# Fitting a Minibinder to Streptomyces Excisionase

This site on Streptomyces excisionase mixes two kinds of chemistry. Nonpolar side chains, which favor burial, lie along a helix and neighboring loop among arginines, whose charged tips need water or polar partners. An 81-residue helical minibinder has to accommodate both.

Target sequence: MAVPIPESLAVPSVLVSIDEAHGLLRGTPYEPSKSTIRRWIPRHGMFVRRIDGCDYVGMDELVTAHREETAARLRAAARKRERSKS

Starting binder: SELEKIEELLDEMEEIVEKLSKSDDPYEKRKLIRNGYNALAKVIELLEEEPDIDEEDAEKIVETAEEALDKFAEEMIELAS

The predicted pose of the binder on its target:
């Protein structure tokens, strides 16, 4: 269950735990493991909030990281194709 | 041909983007977004496997697919806000 950002913040965002993040991305291509999501945190500069002993990230940052990881796979596919033609 | 299959998938992705821009139903939008990501995954797989797609076509495929990907992500973020 997501933890909403307090009403006083200028940009509303939904917080999700690492477990919730994994569940939200289940069924998508390249479904990331929890450890993969944790690796995205430093790689993509994601902000982490620790609440009651659990790590939470913003839903918008999570989706952006997933998009960037997907785009990287697309570009890698084009590069692998190019190398096999040479 | 794999190029023809890729072009059909890219057309599907563009149709999904169009439907997303017109939809006000969060449930429909979530399904459209998931379908868009799944179509993109198929493009990635086919692009990896087809050595006969030339560099110019591959670059166009990447550009078109990334434009749709950006729209899918923007819509997913909007649904969360």
């Amino acid at each position: 269950m997501a933890v909403p950002i307090p009403e006083s913040l200028a940009v509303p965002s939904v917080l999700v735990s690492i477990d919730e993040a994994h569940g939200l991305l289940r069924g998508t291509p390249y479904e990331p493991s929890k450890s993969t999501i944790r690796r995205w945190i430093p790689r993509h500069g994601m902000f982490v909030r620790r609440i009651d002993g659990c790590d939470y990230v913003g839903m918008d940052e999570l989706v952006t990281a997933h998009r960037e990881e997907t785009a990287a796979r697309l570009r890698a596919a084009a590069r692998k194709r190019e190398r096999s033609k040479s | 041909s794999e190029l023809e299959k890729i072009e059909e998938l890219l057309d599907e992705m563009e149709e999904i983007v169009e439907k997303l821009s017109k939809s006000d139903d969060p449930y429909e939008k979530r399904k459209l977004i998931r379908n868009g990501y799944n179509a993109l995954a198929k493009v990635i797989e086919l692009l990896e496997e087809e050595p006969d797609i030339d560099e110019e076509d591959a670059e166009k495929i990447v550009e078109t697919a990334e434009e749709a990907l950006d729209k899918f992500a923007e819509e997913m973020i909007e649904l969360a806000s």

All structures and binding effects here are computed rather than measured. Each round mutates the template, meaning the best binder so far.

Initially, binder helix 2 runs from target R26, P29 and Y30 toward target K80. Binder helix 3 follows the target helix back from E82 to M59.

## The two ends of the interface

Problem 1. Is A80->V harmful or helpful?

Solution. Neither, the prediction suggests. Binder A80, near the end of helix 3, rests against target M59. Valine adds nonpolar bulk but finds only the same partner, and the template keeps alanine.

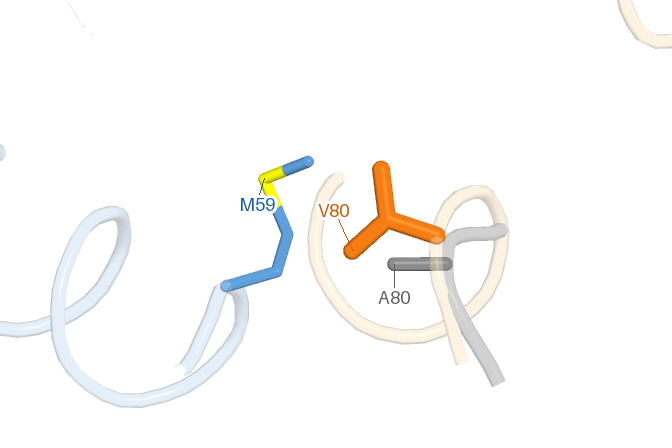
A80->V beside target M59, with the old side chain gray, the new one orange and target residues blue. In every panel, a dashed line is a polar contact in that particular model; only those that persist from model to model count as bonds in the text.

Problem 2. Is the E50->M variant a poorer binder than the template?

Solution. No, it is predicted to be equivalent. Binder E50, in the loop between helices 2 and 3, only grazes target R81, and methionine finds no lasting partner. The salt bridge from binder E48 to target K80 disappears, as does the backbone hydrogen bond from binder I53 to target R81, without evident net cost. The template is unchanged.

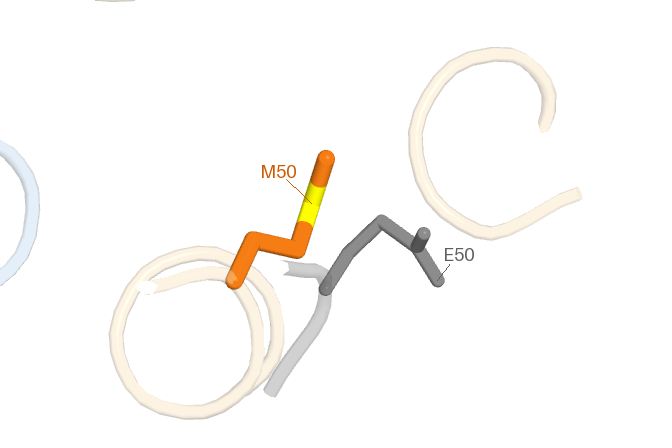
E50->M, with no target residue near enough to draw.

Problem 3. Does the L79->V variant retain less affinity than the template?

Solution. No, its predicted affinity is higher. Neither leucine nor the smaller valine at this helix 3 position touches the target consistently, so the contacts leave the gain unexplained. V79 enters the template.

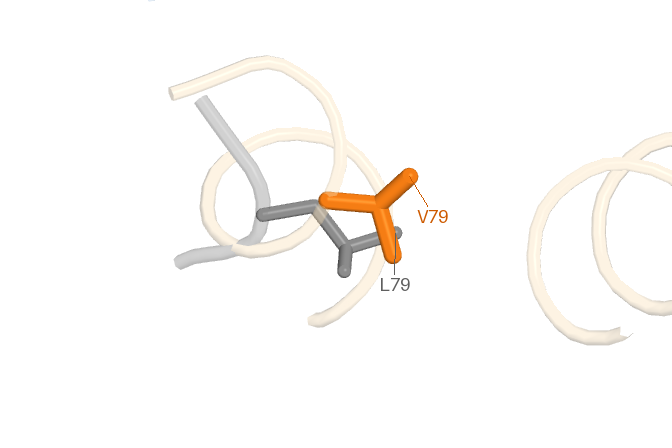
L79->V, with no target residue within drawing range.

Problem 4. Is E50->A harmful or helpful?

Solution. Helpful, by the computation. Alanine, like glutamate, only brushes target R81 from the binder loop. Elsewhere, binder E55 gains a salt bridge to that arginine, binder A58 settles against it, and binder R34 meets target G27.

Methionine also removes the charge at position 50, without benefit, so a likelier explanation is that a small side chain lets the neighborhood adjust. A50 is carried forward.

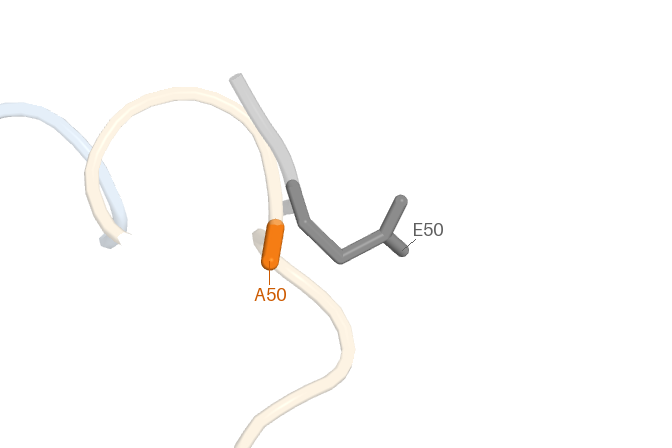
E50->A, with no target residue close enough to appear.

Problem 5. Is the S81->Q variant a poorer binder than the template?

Solution. No, the two are modelled as equivalent. The binder's last residue goes from skimming target V14 to lying against it. A contact at a chain end may be too mobile to count for much, and serine stays.

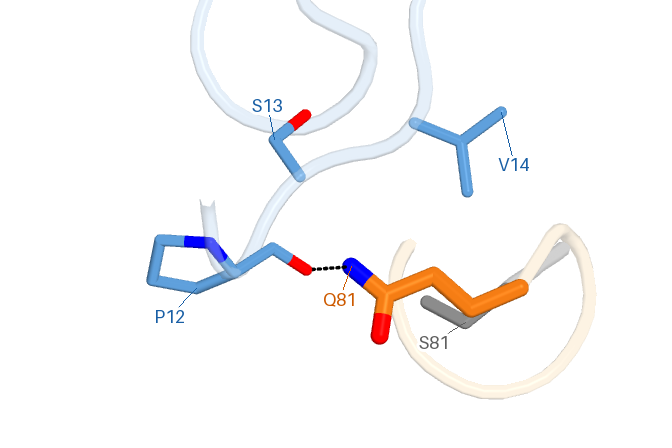
S81->Q near target P12, S13 and V14.

## The helix faces and connecting loop

Problem 6. Does the L47->I variant retain less affinity than the template?

Solution. No, computed affinity is about the same. Either isomer on binder helix 2 covers target A77 and A78, whose methyl groups suit a nonpolar partner. Binder A65 loses touch with target L74, at no apparent net cost. The template keeps leucine.

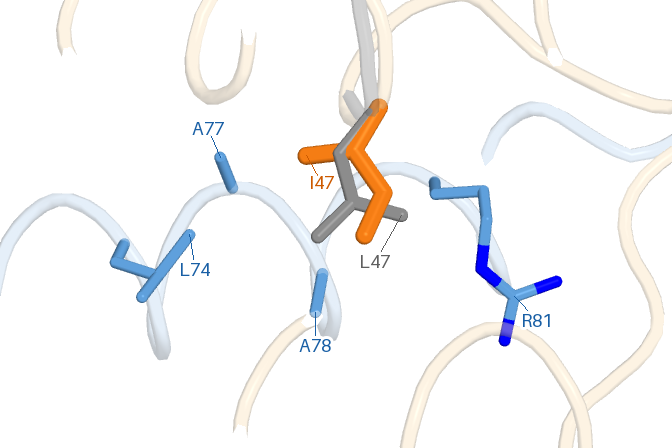
L47->I among target L74, A77, A78 and R81.

Problem 7. Is D70->S/A73->S/A80->N harmful or helpful?

Solution. Helpful, according to the prediction. Along binder helix 3, S70 gives up the aspartate's salt bridge to target R67 and hardly reaches it, while S73 lies against that arginine as alanine does. Binder N80 keeps target M59 and adds target L24. On helix 2, binder Y37 picks up target T28.

The broader packing may outweigh an exposed salt bridge, but no single mutation can be credited. All three join the template.

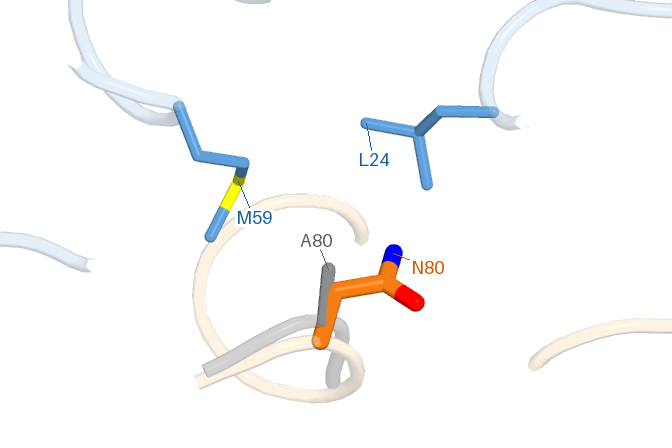
A80->N beside target L24 and M59.

Problem 8. Is the E49->A variant a poorer binder than the template?

Solution. No, it is expected to bind about equally well. Binder position 49, at the end of helix 2, has no stable target contact with either side chain, which may be why losing its charge matters little. Glutamate remains.

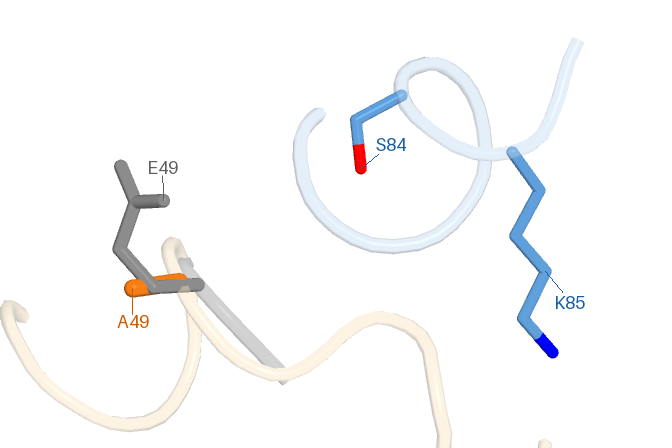
E49->A with target S84 and K85.

Problem 9. Does the I53->M variant retain less affinity than the template?

Solution. No, it retains much the same predicted affinity. This binder loop residue hydrogen-bonds to target R81 through its backbone, which methionine supplies just as isoleucine does. The mutation is not adopted.

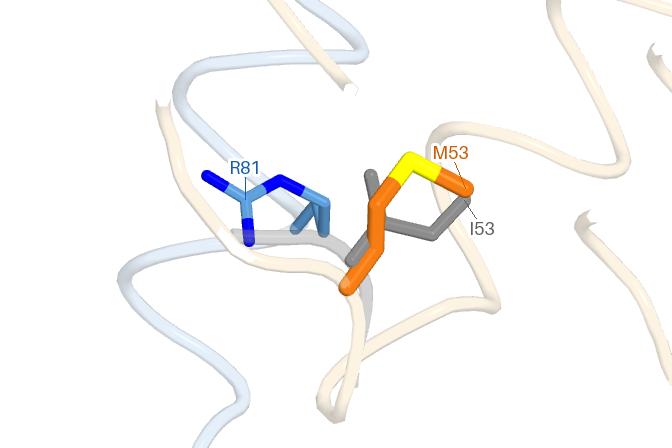
I53->M beside target R81.

Problem 10. Is A41->G/I44->M/D54->S harmful or helpful?

Solution. Neither, in the model. On binder helix 2, glycine lacks the methyl group that meets target P29 and Y30, leaving only a glancing touch on P29. Binder M44 preserves isoleucine's contacts with target R73 and L74, and loop position 54 stays at the fringe of target R81.

Binder L40 shifts from target T70 to P29, while binder L47 and M76 lose target A77 and L24, respectively. These losses do not explain a tie, and opposing effects could be hidden. The template stands.

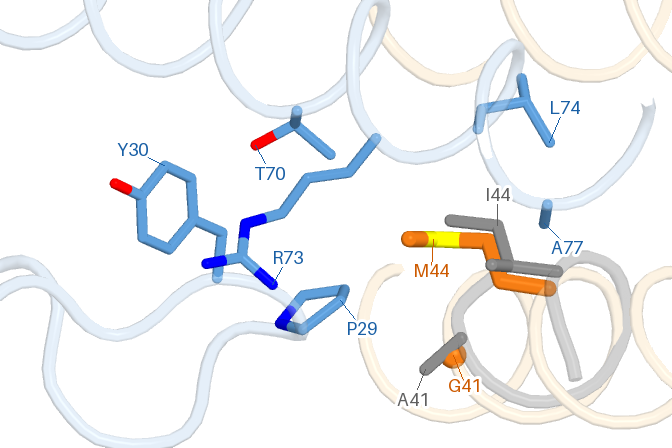
I44->M and A41->G with target P29, Y30, T70, R73, L74 and A77.

## Along the target helix

Problem 11. Is the I77->Y variant a poorer binder than the template?

Solution. No, predicted binding is comparable. On binder helix 3, tyrosine covers target M59, D60 and V63, as isoleucine does. Binder M76 gains target L25 and H66, but binder Y37 loses target T28 and binder L40 loses target T70. The changes may cancel, and isoleucine stays.

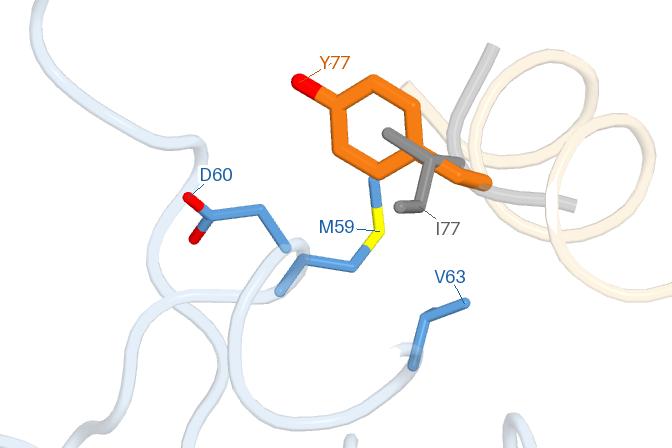
I77->Y against target M59, D60 and V63.

Problem 12. Does the I44->L variant retain less affinity than the template?

Solution. Yes, it is predicted to retain less. Leucine still meets target R73 and L74, but its helix 2 neighbors rearrange. Binder L40 trades target T70 for P29 and L74, and binder A41 loses target Y30. Binder L47 loses target A78 while gaining a backbone hydrogen bond to target R81.

Leucine branches farther from the backbone than isoleucine and may fit awkwardly here. Flexible, unbranched methionine might avoid that difficulty, although round 10 tests it only in combination. The template keeps I44.

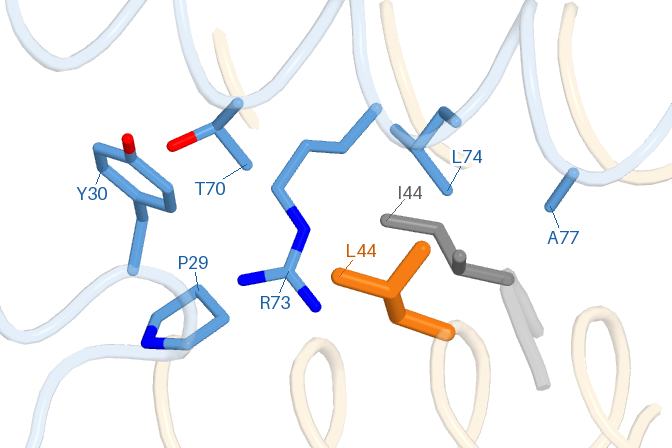
I44->L among target P29, Y30, T70, R73, L74 and A77.

Problem 13. Is D54->S alone harmful or helpful?

Solution. Neither, as computed. Aspartate and serine in the binder loop both make only faint contact with target R81, so there is no salt bridge to lose. Aspartate is retained.

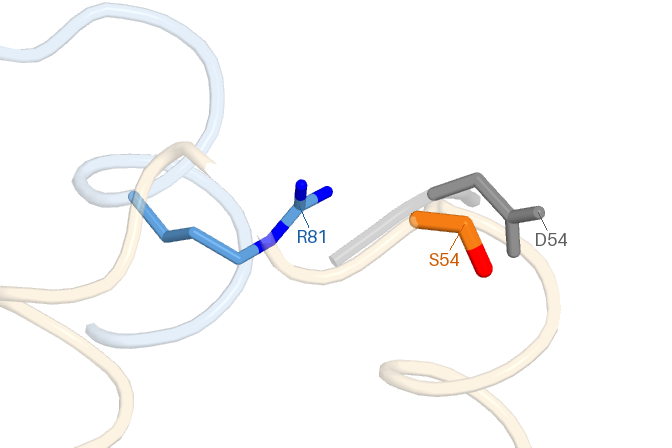
D54->S near target R81.

Problem 14. Is the E49->L variant a poorer binder than the template?

Solution. No, it is an equivalent binder in the prediction. Like glutamate and alanine, leucine at this end of binder helix 2 forms no persistent contact, so its nonpolar surface seems to go unused. The template is unchanged.

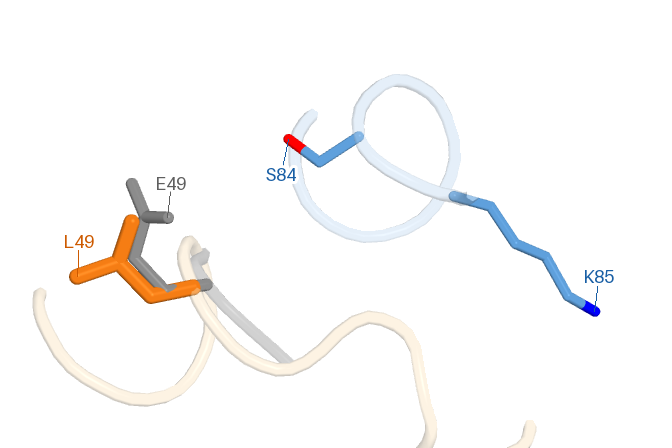
E49->L with target S84 and K85.

## The middle of the interface

Problem 15. Does the Y37->H/A41->I/L69->Q variant retain less affinity than the template?

Solution. Yes, far less by prediction. On binder helix 2, H37 keeps target T28 and H66 but loses tyrosine's contact with target P29. The bulkier binder I41 still meets target P29 and Y30. On binder helix 3, Q69 keeps target R67 and T70 but loses A71.

A smaller ring, crowding at the target loop or a partly buried amide could each contribute, and this round cannot separate them. None is kept.

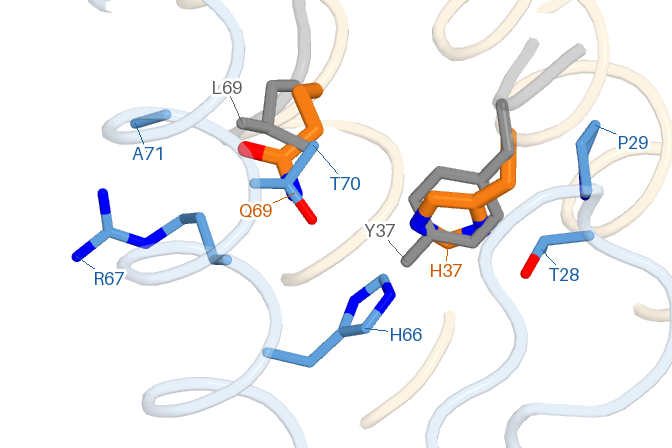
L69->Q and Y37->H with target T28, P29, H66, R67, T70 and A71.

Problem 16. Is L69->R harmful or helpful?

Solution. Very harmful, the prediction indicates. Binder L69 on helix 3 nestles against target R67, T70 and A71. With arginine, the binder cannot be placed reliably on the target, so new contacts are unknown. Plausibly, a positive charge is costly to bury next to target R67. A need for nonpolar packing would also fit the glutamine variant in round 15. Leucine stays.

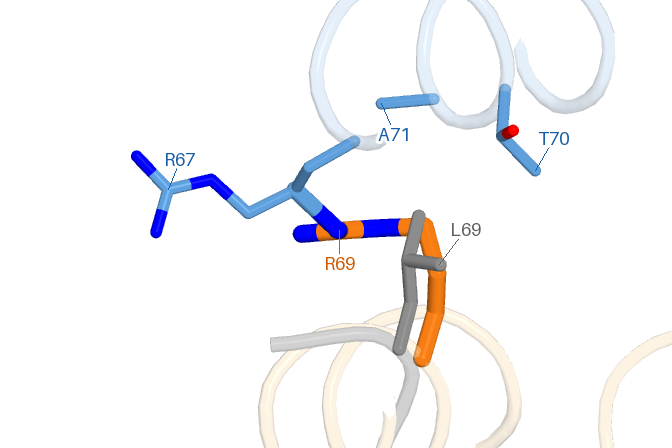
L69->R with target R67, T70 and A71.

## The whole interface

The best design is the template from round 7, carrying E50->A/D70->S/A73->S/L79->V/A80->N. It is predicted to bind far better than the start, with a confidently modelled interface.

Final binder: SELEKIEELLDEMEEIVEKLSKSDDPYEKRKLIRNGYNALAKVIELLEEAPDIDEEDAEKIVETAEEALSKFSEEMIEVNS

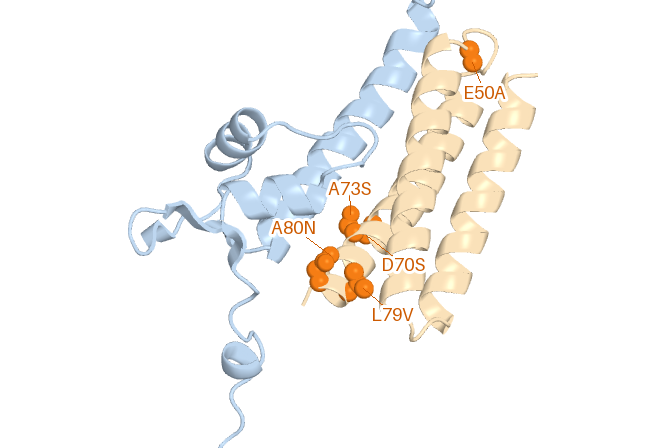
The final complex, with the target pale blue, the binder pale orange and side chains that differ from the start as orange spheres.

The predictions favor a nonpolar center, with binder L69 against target R67, T70 and A71, and binder I44 against target R73 and L74. In the favored design, the binder's aromatic Y37 and small A41 meet the target loop around P29. Binder L40, L47, V62, A65, M76 and I77 extend the nonpolar strip, with isoleucine tolerated at 47 and tyrosine at 77.

Around this strip, the binder's acidic E48 and E66 pair with target K80 and R75, respectively, and the backbone of binder I53 holds target R81, though no round isolates the worth of these bonds. The predictions also favor alanine at binder position 50, valine at 79, and S70, S73 and N80 as a set. Changes tried at binder positions 49, 53, 54 and 81 offer no computed gain. The predictions argue against leucine at 44, and much more strongly against arginine at 69 or the combination Y37->H/A41->I/L69->Q.